The target is a thioredoxin from a Candidatus Saccharibacteria bacterium: MKLVILYRPLSEHGSKTEEFMREYRRIYPESKIEVIEIDTREGMAMASLYDVVQYPAILALRTDGSVADIWQGDNFPLMQEVLATTRT

The starting binder is a nanobody, numbered sequentially along its chain: QVQLVETGGGLVQAGGSLRLSCAASGRTSSIENMAWFRQAPGTEREFVALIKKDGSTRYADSVKGRFVISRDNDKNMAYLQMNSLKSEDTAIYYCGAAEAILTSVANVLPFIDYWGQGTQVTVSS

Predicted complex (target, then binder):
Amino acid sequence: MKLVILYRPLSEHGSKTEEFMREYRRIYPESKIEVIEIDTREGMAMASLYDVVQYPAILALRTDGSVADIWQGDNFPLMQEVLATTRT
Amino acid sequence: QVQLVETGGGLVQAGGSLRLSCAASGRTSSIENMAWFRQAPGTEREFVALIKKDGSTRYADSVKGRFVISRDNDKNMAYLQMNSLKSEDTAIYYCGAAEAILTSVANVLPFIDYWGQGTQVTVSS
């Protein structure tokens, strides 16, 4: 399971994304995390592929690239929700 | 966790070369990115170069074409080959490491998880 985070770094959402990642890595140090800036070719391609329309967005992807869960919008999910999906 | 130790700093004349090494120990399999930053007195820590686990690299414009970052995943080492050194390259050089995969992320500084203590590089003219 990999966590993919799509974010825009120039706003309060960027700072909150960075804080979320620090806490997530603290709790789950073996986790695979990818961070992608949304305003890039790679970010826009990922958003198109998974139908992401609100930012920031957090995607939990299985090894085969299928979606386990998606959280998008300015309300970050509870840490426990994300951990339950990614299986610590 | 992960510990980083820089070596290879020293005094060198302008136009010369120097090679920095960064040895990682601990839980090193989790490290996706190794990077070099530098800081001169009275300035902020400045990005120099980044190398990912897959070998891809990125450089600050000020060092592009003169510095080469490399990595040995089996030895948990990162290296910075610094050529055509200028007095402006004088700084403390810090090795940094990050566990997250950073895809098209312009400012990597917030995502650096581990820092070394730094090694002084002084370029005399």

The site is an exposed target strand, Ile33 to Glu37, and the neighbouring helix carrying Glu18, Met21 and Arg25. The nanobody's CDR3 runs along the strand, pairing backbone to backbone through Ile101 and Thr103, then folds back to bring Pro110, Phe111 and Asp113 against the helix. Every structure here is a prediction, and every statement about binding is inferred from those predictions, never measured.

The first mutant, Phe111→Trp in CDR3, is expected to be a stronger binder. The phenylalanine lies against target Tyr7, Glu18, Met21 and Val35. The larger indole keeps these neighbours, reaches Arg25 and hydrogen-bonds to Tyr7, plausibly filling the space between helix and sheet better. This becomes the working design.

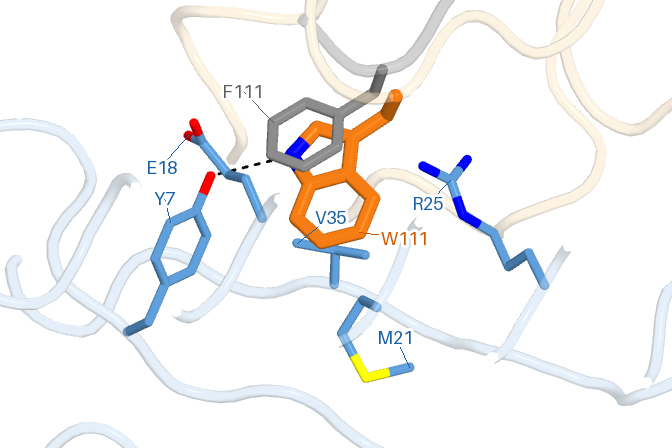
Phe111→Trp beside target Tyr7, Glu18, Met21, Arg25 and Val35, with the old side chain gray, the new one orange and target residues blue. Dashes in these pictures mark polar contacts in a single prediction; the description keeps to bonds found in a majority of the models.

Ala100→Gly is expected to give a weaker binder. Without the methyl group, contact with target Ile33 nearly vanishes, and binder Ser104 loses a backbone hydrogen bond to Glu37. Glycine may also loosen the loop. The alanine stays.

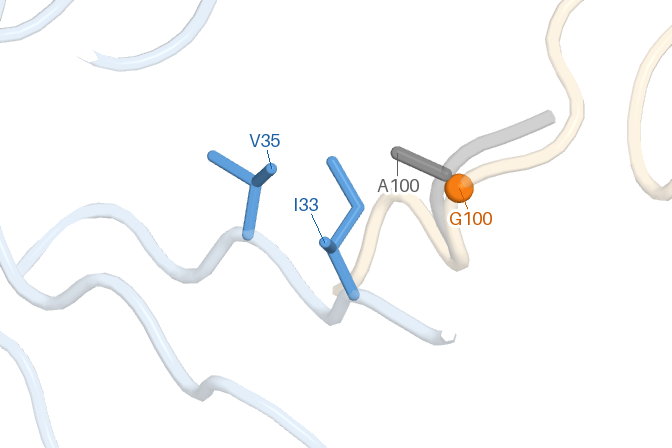
Ala100→Gly with target Ile33 and Val35.

With Leu102→Gln + Ser104→Lys + Pro110→Met, we expect a much weaker binder, and the mutant is dropped. The original residues touch target Val35, Thr40 and Glu42, and Glu18, respectively. The mutant cannot be placed reliably on the target, and no substitution can be singled out as the cause.

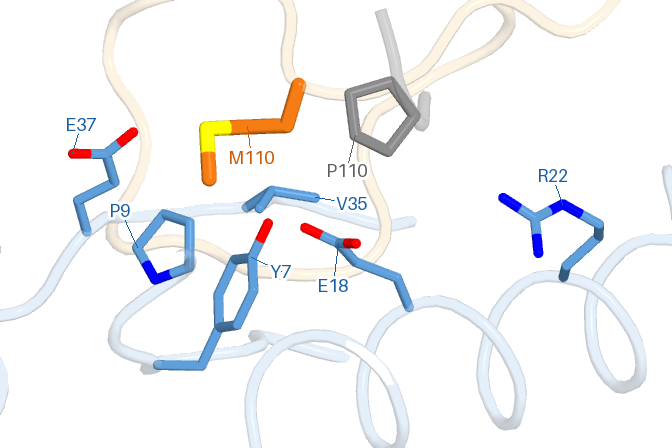
Pro110→Met, laid onto the working design's pose, with target Tyr7, Pro9, Glu18, Arg22, Val35 and Glu37.

Trp111→Gln is expected to make a far weaker binder. No dependable complex emerges, but a flexible polar amide is presumably a poor replacement for an aromatic ring against target Met21 and Val35. Tryptophan is retained.

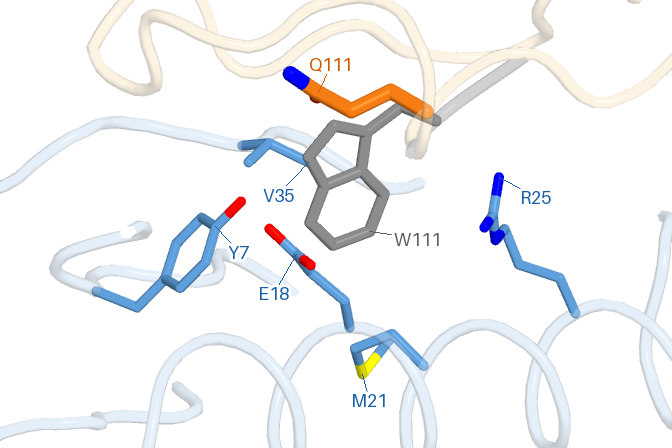
Trp111→Gln, laid onto the working design's pose, with target Tyr7, Glu18, Met21, Arg25 and Val35.

For Ser104→Pro, the expectation is a much weaker binder, with no trustworthy binding geometry. The serine hydrogen-bonds to target Glu42 and pairs its backbone with Glu37. Proline has neither a hydroxyl nor a backbone NH, and probably disrupts that pairing, so serine remains.

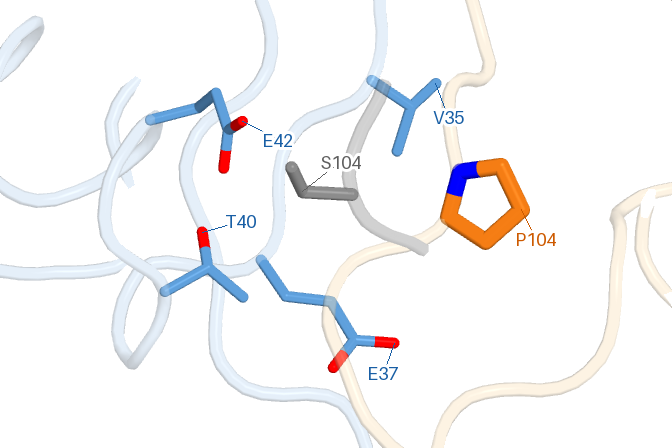
Ser104→Pro, laid onto the working design's pose, with target Val35, Glu37, Thr40 and Glu42.

Ala100→Trp is expected to be a stronger binder. Where alanine reaches only target Ile33, the indole spreads across Met21, Arg22, Arg25, Ile33 and Val35, bridging helix and strand. Binder Glu99 also gains a salt bridge to Arg25. The added burial apparently outweighs the loss of Trp111's hydrogen bond to Tyr7 and of Pro110's contacts with Glu18 and Arg25. The working design now carries both tryptophans.

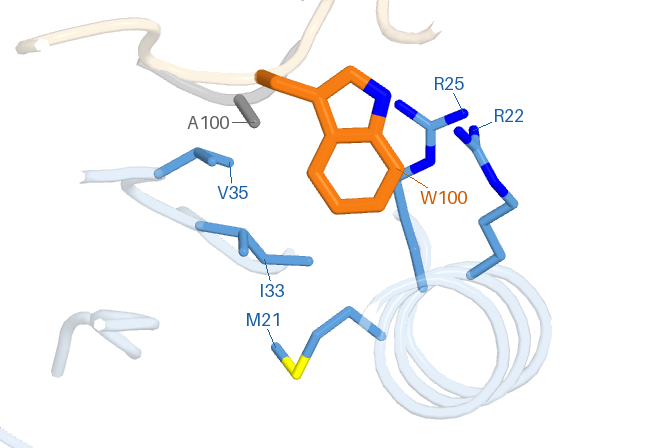
Ala100→Trp with target Met21, Arg22, Arg25, Ile33 and Val35.

A weaker binder is expected from Ile101→His, which is set aside. Isoleucine rests against target Ile33 and Glu34 while its backbone bonds to Ile33 and Val35. Histidine keeps the Glu34 and Val35 interactions but lets go of Ile33, and Glu99's salt bridge disappears. A β-branched side chain may hold this strand better.

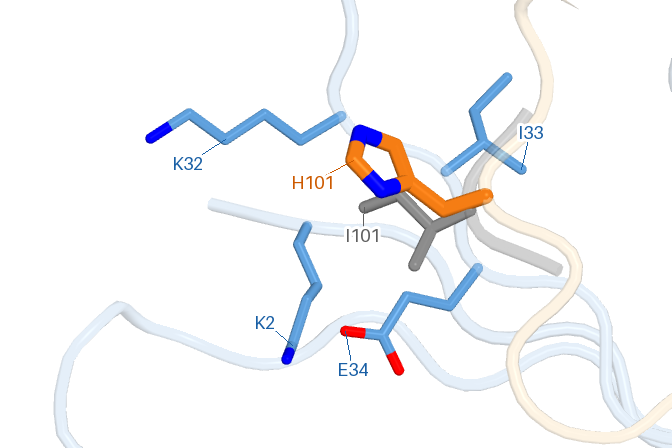
Ile101→His with target Lys2, Lys32, Ile33 and Glu34.

Ile101→Gly should be a far weaker binder, by prediction. Its backbone bonds survive, but the side-chain packing is gone, and binder Thr103 loses its backbone pairing with Val35 and its packing against Glu34 and Ile36. The isoleucine, which stays, seems to steady the strand beyond its own position.

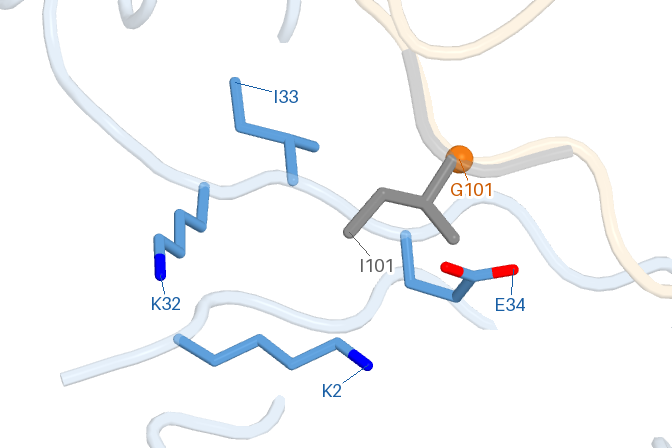
Ile101→Gly with target Lys2, Lys32, Ile33 and Glu34.

Thr103→Tyr is expected to yield a much weaker binder and is discarded. Tyrosine still touches target Glu34, Ile36 and Glu42 and pairs with Val35, but threonine's hydrogen bond to Glu34 is lost. That bond and threonine's strand preference may both matter, though the contacts hardly account for so large a drop.

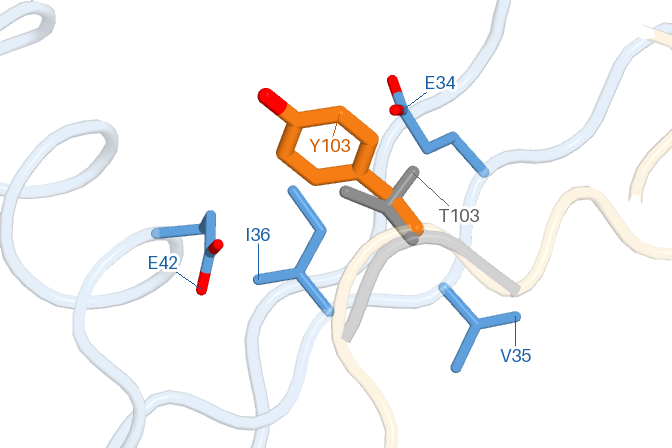
Thr103→Tyr with target Glu34, Val35, Ile36 and Glu42.

The Trp100→Val mutant is expected to be a weaker binder. Valine holds on to target Arg25, Ile33 and Val35 but falls short of Met21 and Arg22, and Glu99's salt bridge goes too. Together with alanine and glycine, this suggests that the position rewards reach, so tryptophan stays.

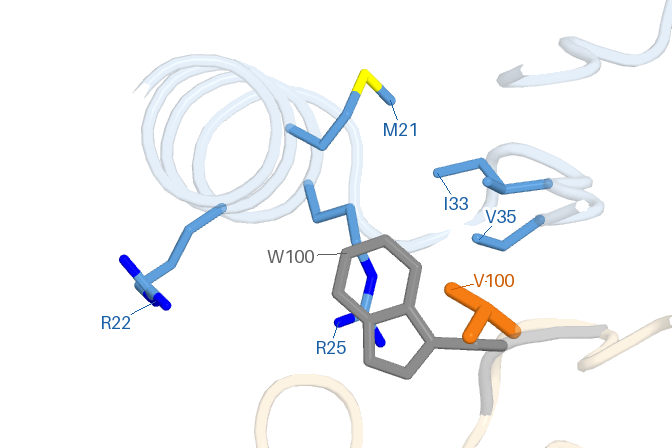
Trp100→Val with target Met21, Arg22, Arg25, Ile33 and Val35.

In CDR1, Glu32→Asp gives what is expected to be a weaker binder. The binder's glutamate forms a salt bridge with target Lys32, while aspartate makes no lasting contact. The charge is the same, so the missing methylene is the likely problem. Glutamate is kept.

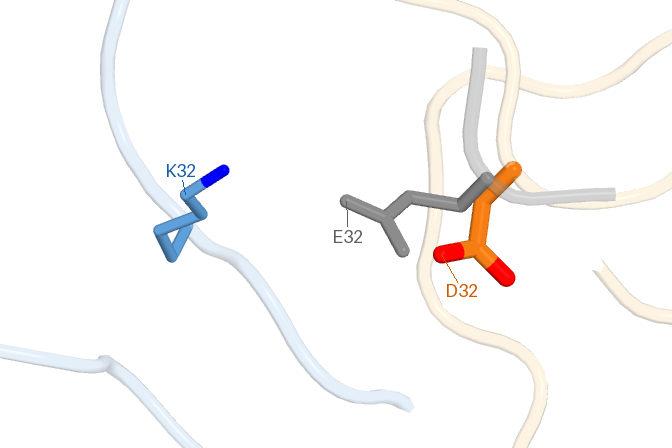
Binder Glu32→Asp with target Lys32.

Ala106→Ser + Pro110→Arg + Trp111→Phe is expected to be a stronger binder. Ser106 adds a side-chain hydrogen bond to target Glu37 alongside the existing backbone one. Arg110 keeps proline's backbone bond to Arg22 and gains a salt bridge to Glu18. Phe111 touches Met21 and Val35, whereas the tryptophan by this stage touches Tyr7, Glu18 and Val35. The new polar contacts suit these acidic residues, but the credit cannot be divided. All three substitutions enter the working design.

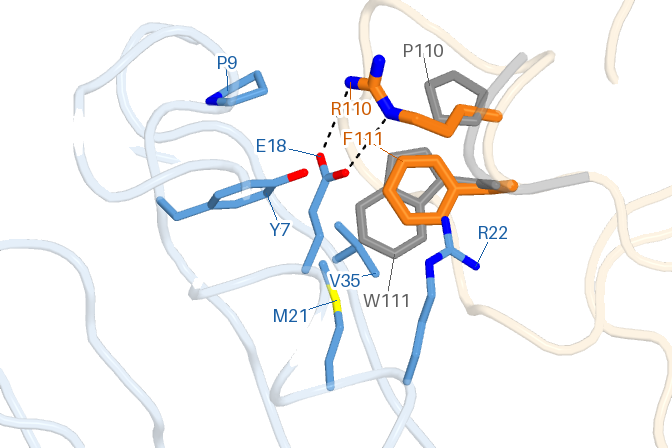
Trp111→Phe and Pro110→Arg with target Tyr7, Pro9, Glu18, Met21, Arg22 and Val35.

Arg58→Glu, in CDR2, is expected to bind about equally well. Neither residue engages the target consistently, which probably explains why reversing the charge matters so little. The working design keeps arginine.

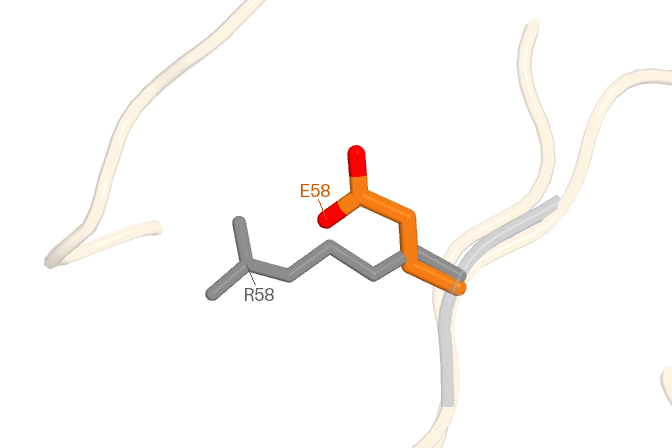
Arg58→Glu, with no target residue near enough to draw.

From Ser104→Val + Asn107→Phe + Arg110→Asn we expect a weaker binder. Valine preserves backbone pairing and adds contact with target Ile36 and Gly43, but gives up serine's side-chain hydrogen bonds to Thr40 and the Glu37 backbone. Phe107 only grazes Leu10 and Glu37, little more than asparagine does, and Asn110 loses the Glu18 salt bridge. The polar losses together may be responsible, and none of these substitutions is kept.

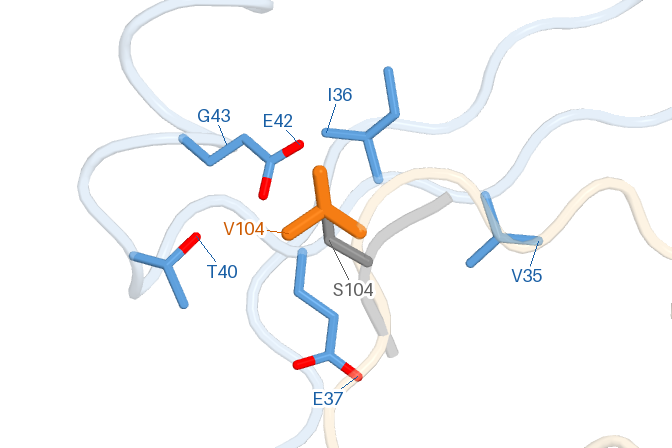
Ser104→Val with target Val35, Ile36, Glu37, Thr40, Glu42 and Gly43.

Asn33→Thr, in CDR1, is expected to produce a stronger binder and joins the working design. Neither side chain has a persistent target contact, although binder Glu99 now lies against Arg25. Threonine might support CDR3 indirectly, but the contacts do not settle the reason.

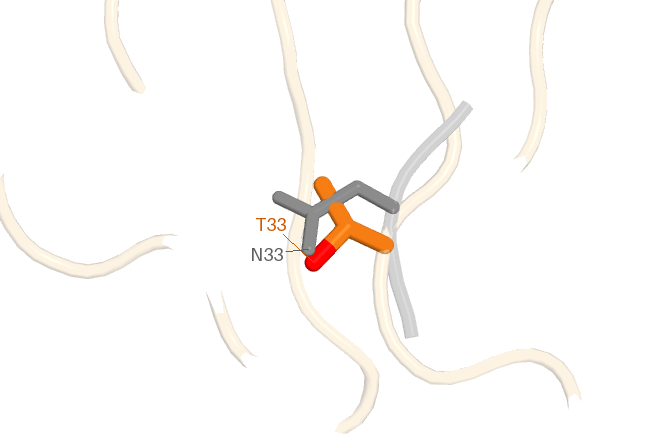
Binder Asn33→Thr, with no target residue near enough to draw.

Leu102→Met is expected to be a weaker binder. Leucine sits against target Val35, which methionine scarcely brushes, and a new contact between Phe111 and Glu18 does not appear to compensate. The branched shape seems the better fit, and leucine stays.

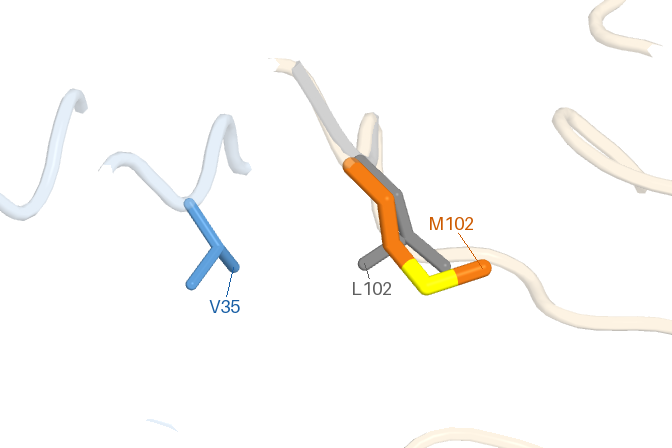
Leu102→Met with target Val35.

With Ile101→Phe, a weaker binder is expected. The mutant keeps isoleucine's contacts and backbone bonds and even reaches target Lys32, while Glu99 loses its packing against Arg25. These changes explain little, but histidine, glycine and phenylalanine all lack β-branching, which fits a preference for a strand-forming residue. Isoleucine is retained.

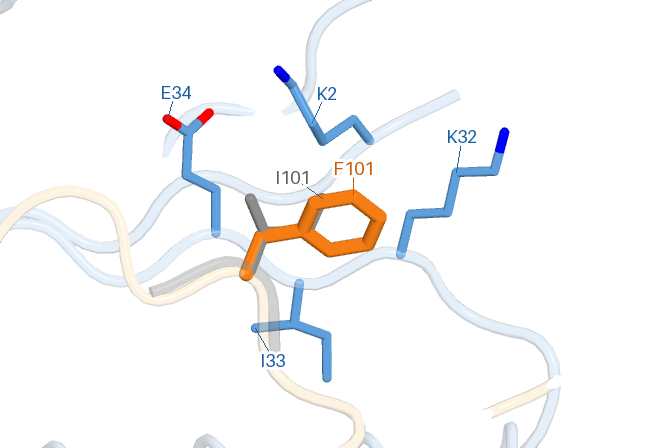
Ile101→Phe with target Lys2, Lys32, Ile33 and Glu34.

The best design overall carries Asn33→Thr + Ala100→Trp + Ala106→Ser + Pro110→Arg, with position 111 back at phenylalanine. Its interface is confidently modelled, and it is expected to be a much stronger binder than the starting nanobody: QVQLVETGGGLVQAGGSLRLSCAASGRTSSIETMAWFRQAPGTEREFVALIKKDGSTRYADSVKGRFVISRDNDKNMAYLQMNSLKSEDTAIYYCGAAEWILTSVSNVLRFIDYWGQGTQVTVSS

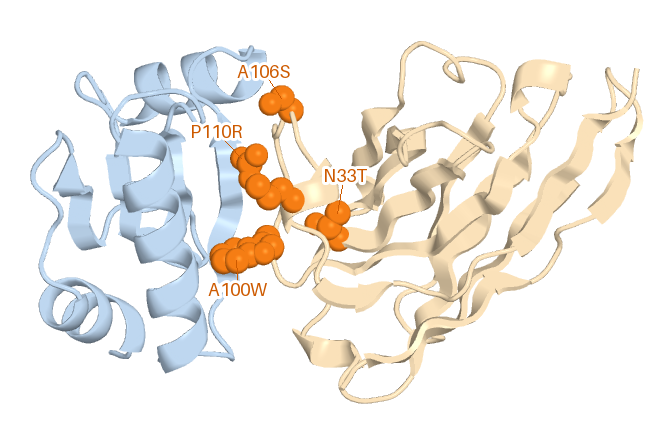
The final complex, with the target pale blue, the binder pale orange and side chains that differ from the start as orange spheres.

Against this target, the predictions favor a CDR3 that pairs with the strand at Ile33, Val35 and Glu37. On the binder, that means β-branched Ile101 and Thr103, leucine at 102 against Val35, and a small hydrogen-bonding residue at 104. The hydrophobic surface around target Met21, Ile33 and Val35 is best covered by tryptophan at 100 and an aromatic ring at 111.

Around this core, the predictions favor complementary polar groups: binder Glu99 and Asp113 for target Arg25, and a full-length Glu32 for Lys32. Arg110 facing Glu18 and Ser106 facing Glu37 fit that pattern, though they were introduced only in combination. Threonine is preferred to asparagine at binder position 33, for unclear reasons. What the predictions disfavor is glycine or proline along the pairing segment, rings at 101 or 103, a smaller residue at 100, and glutamine in place of the aromatic at 111.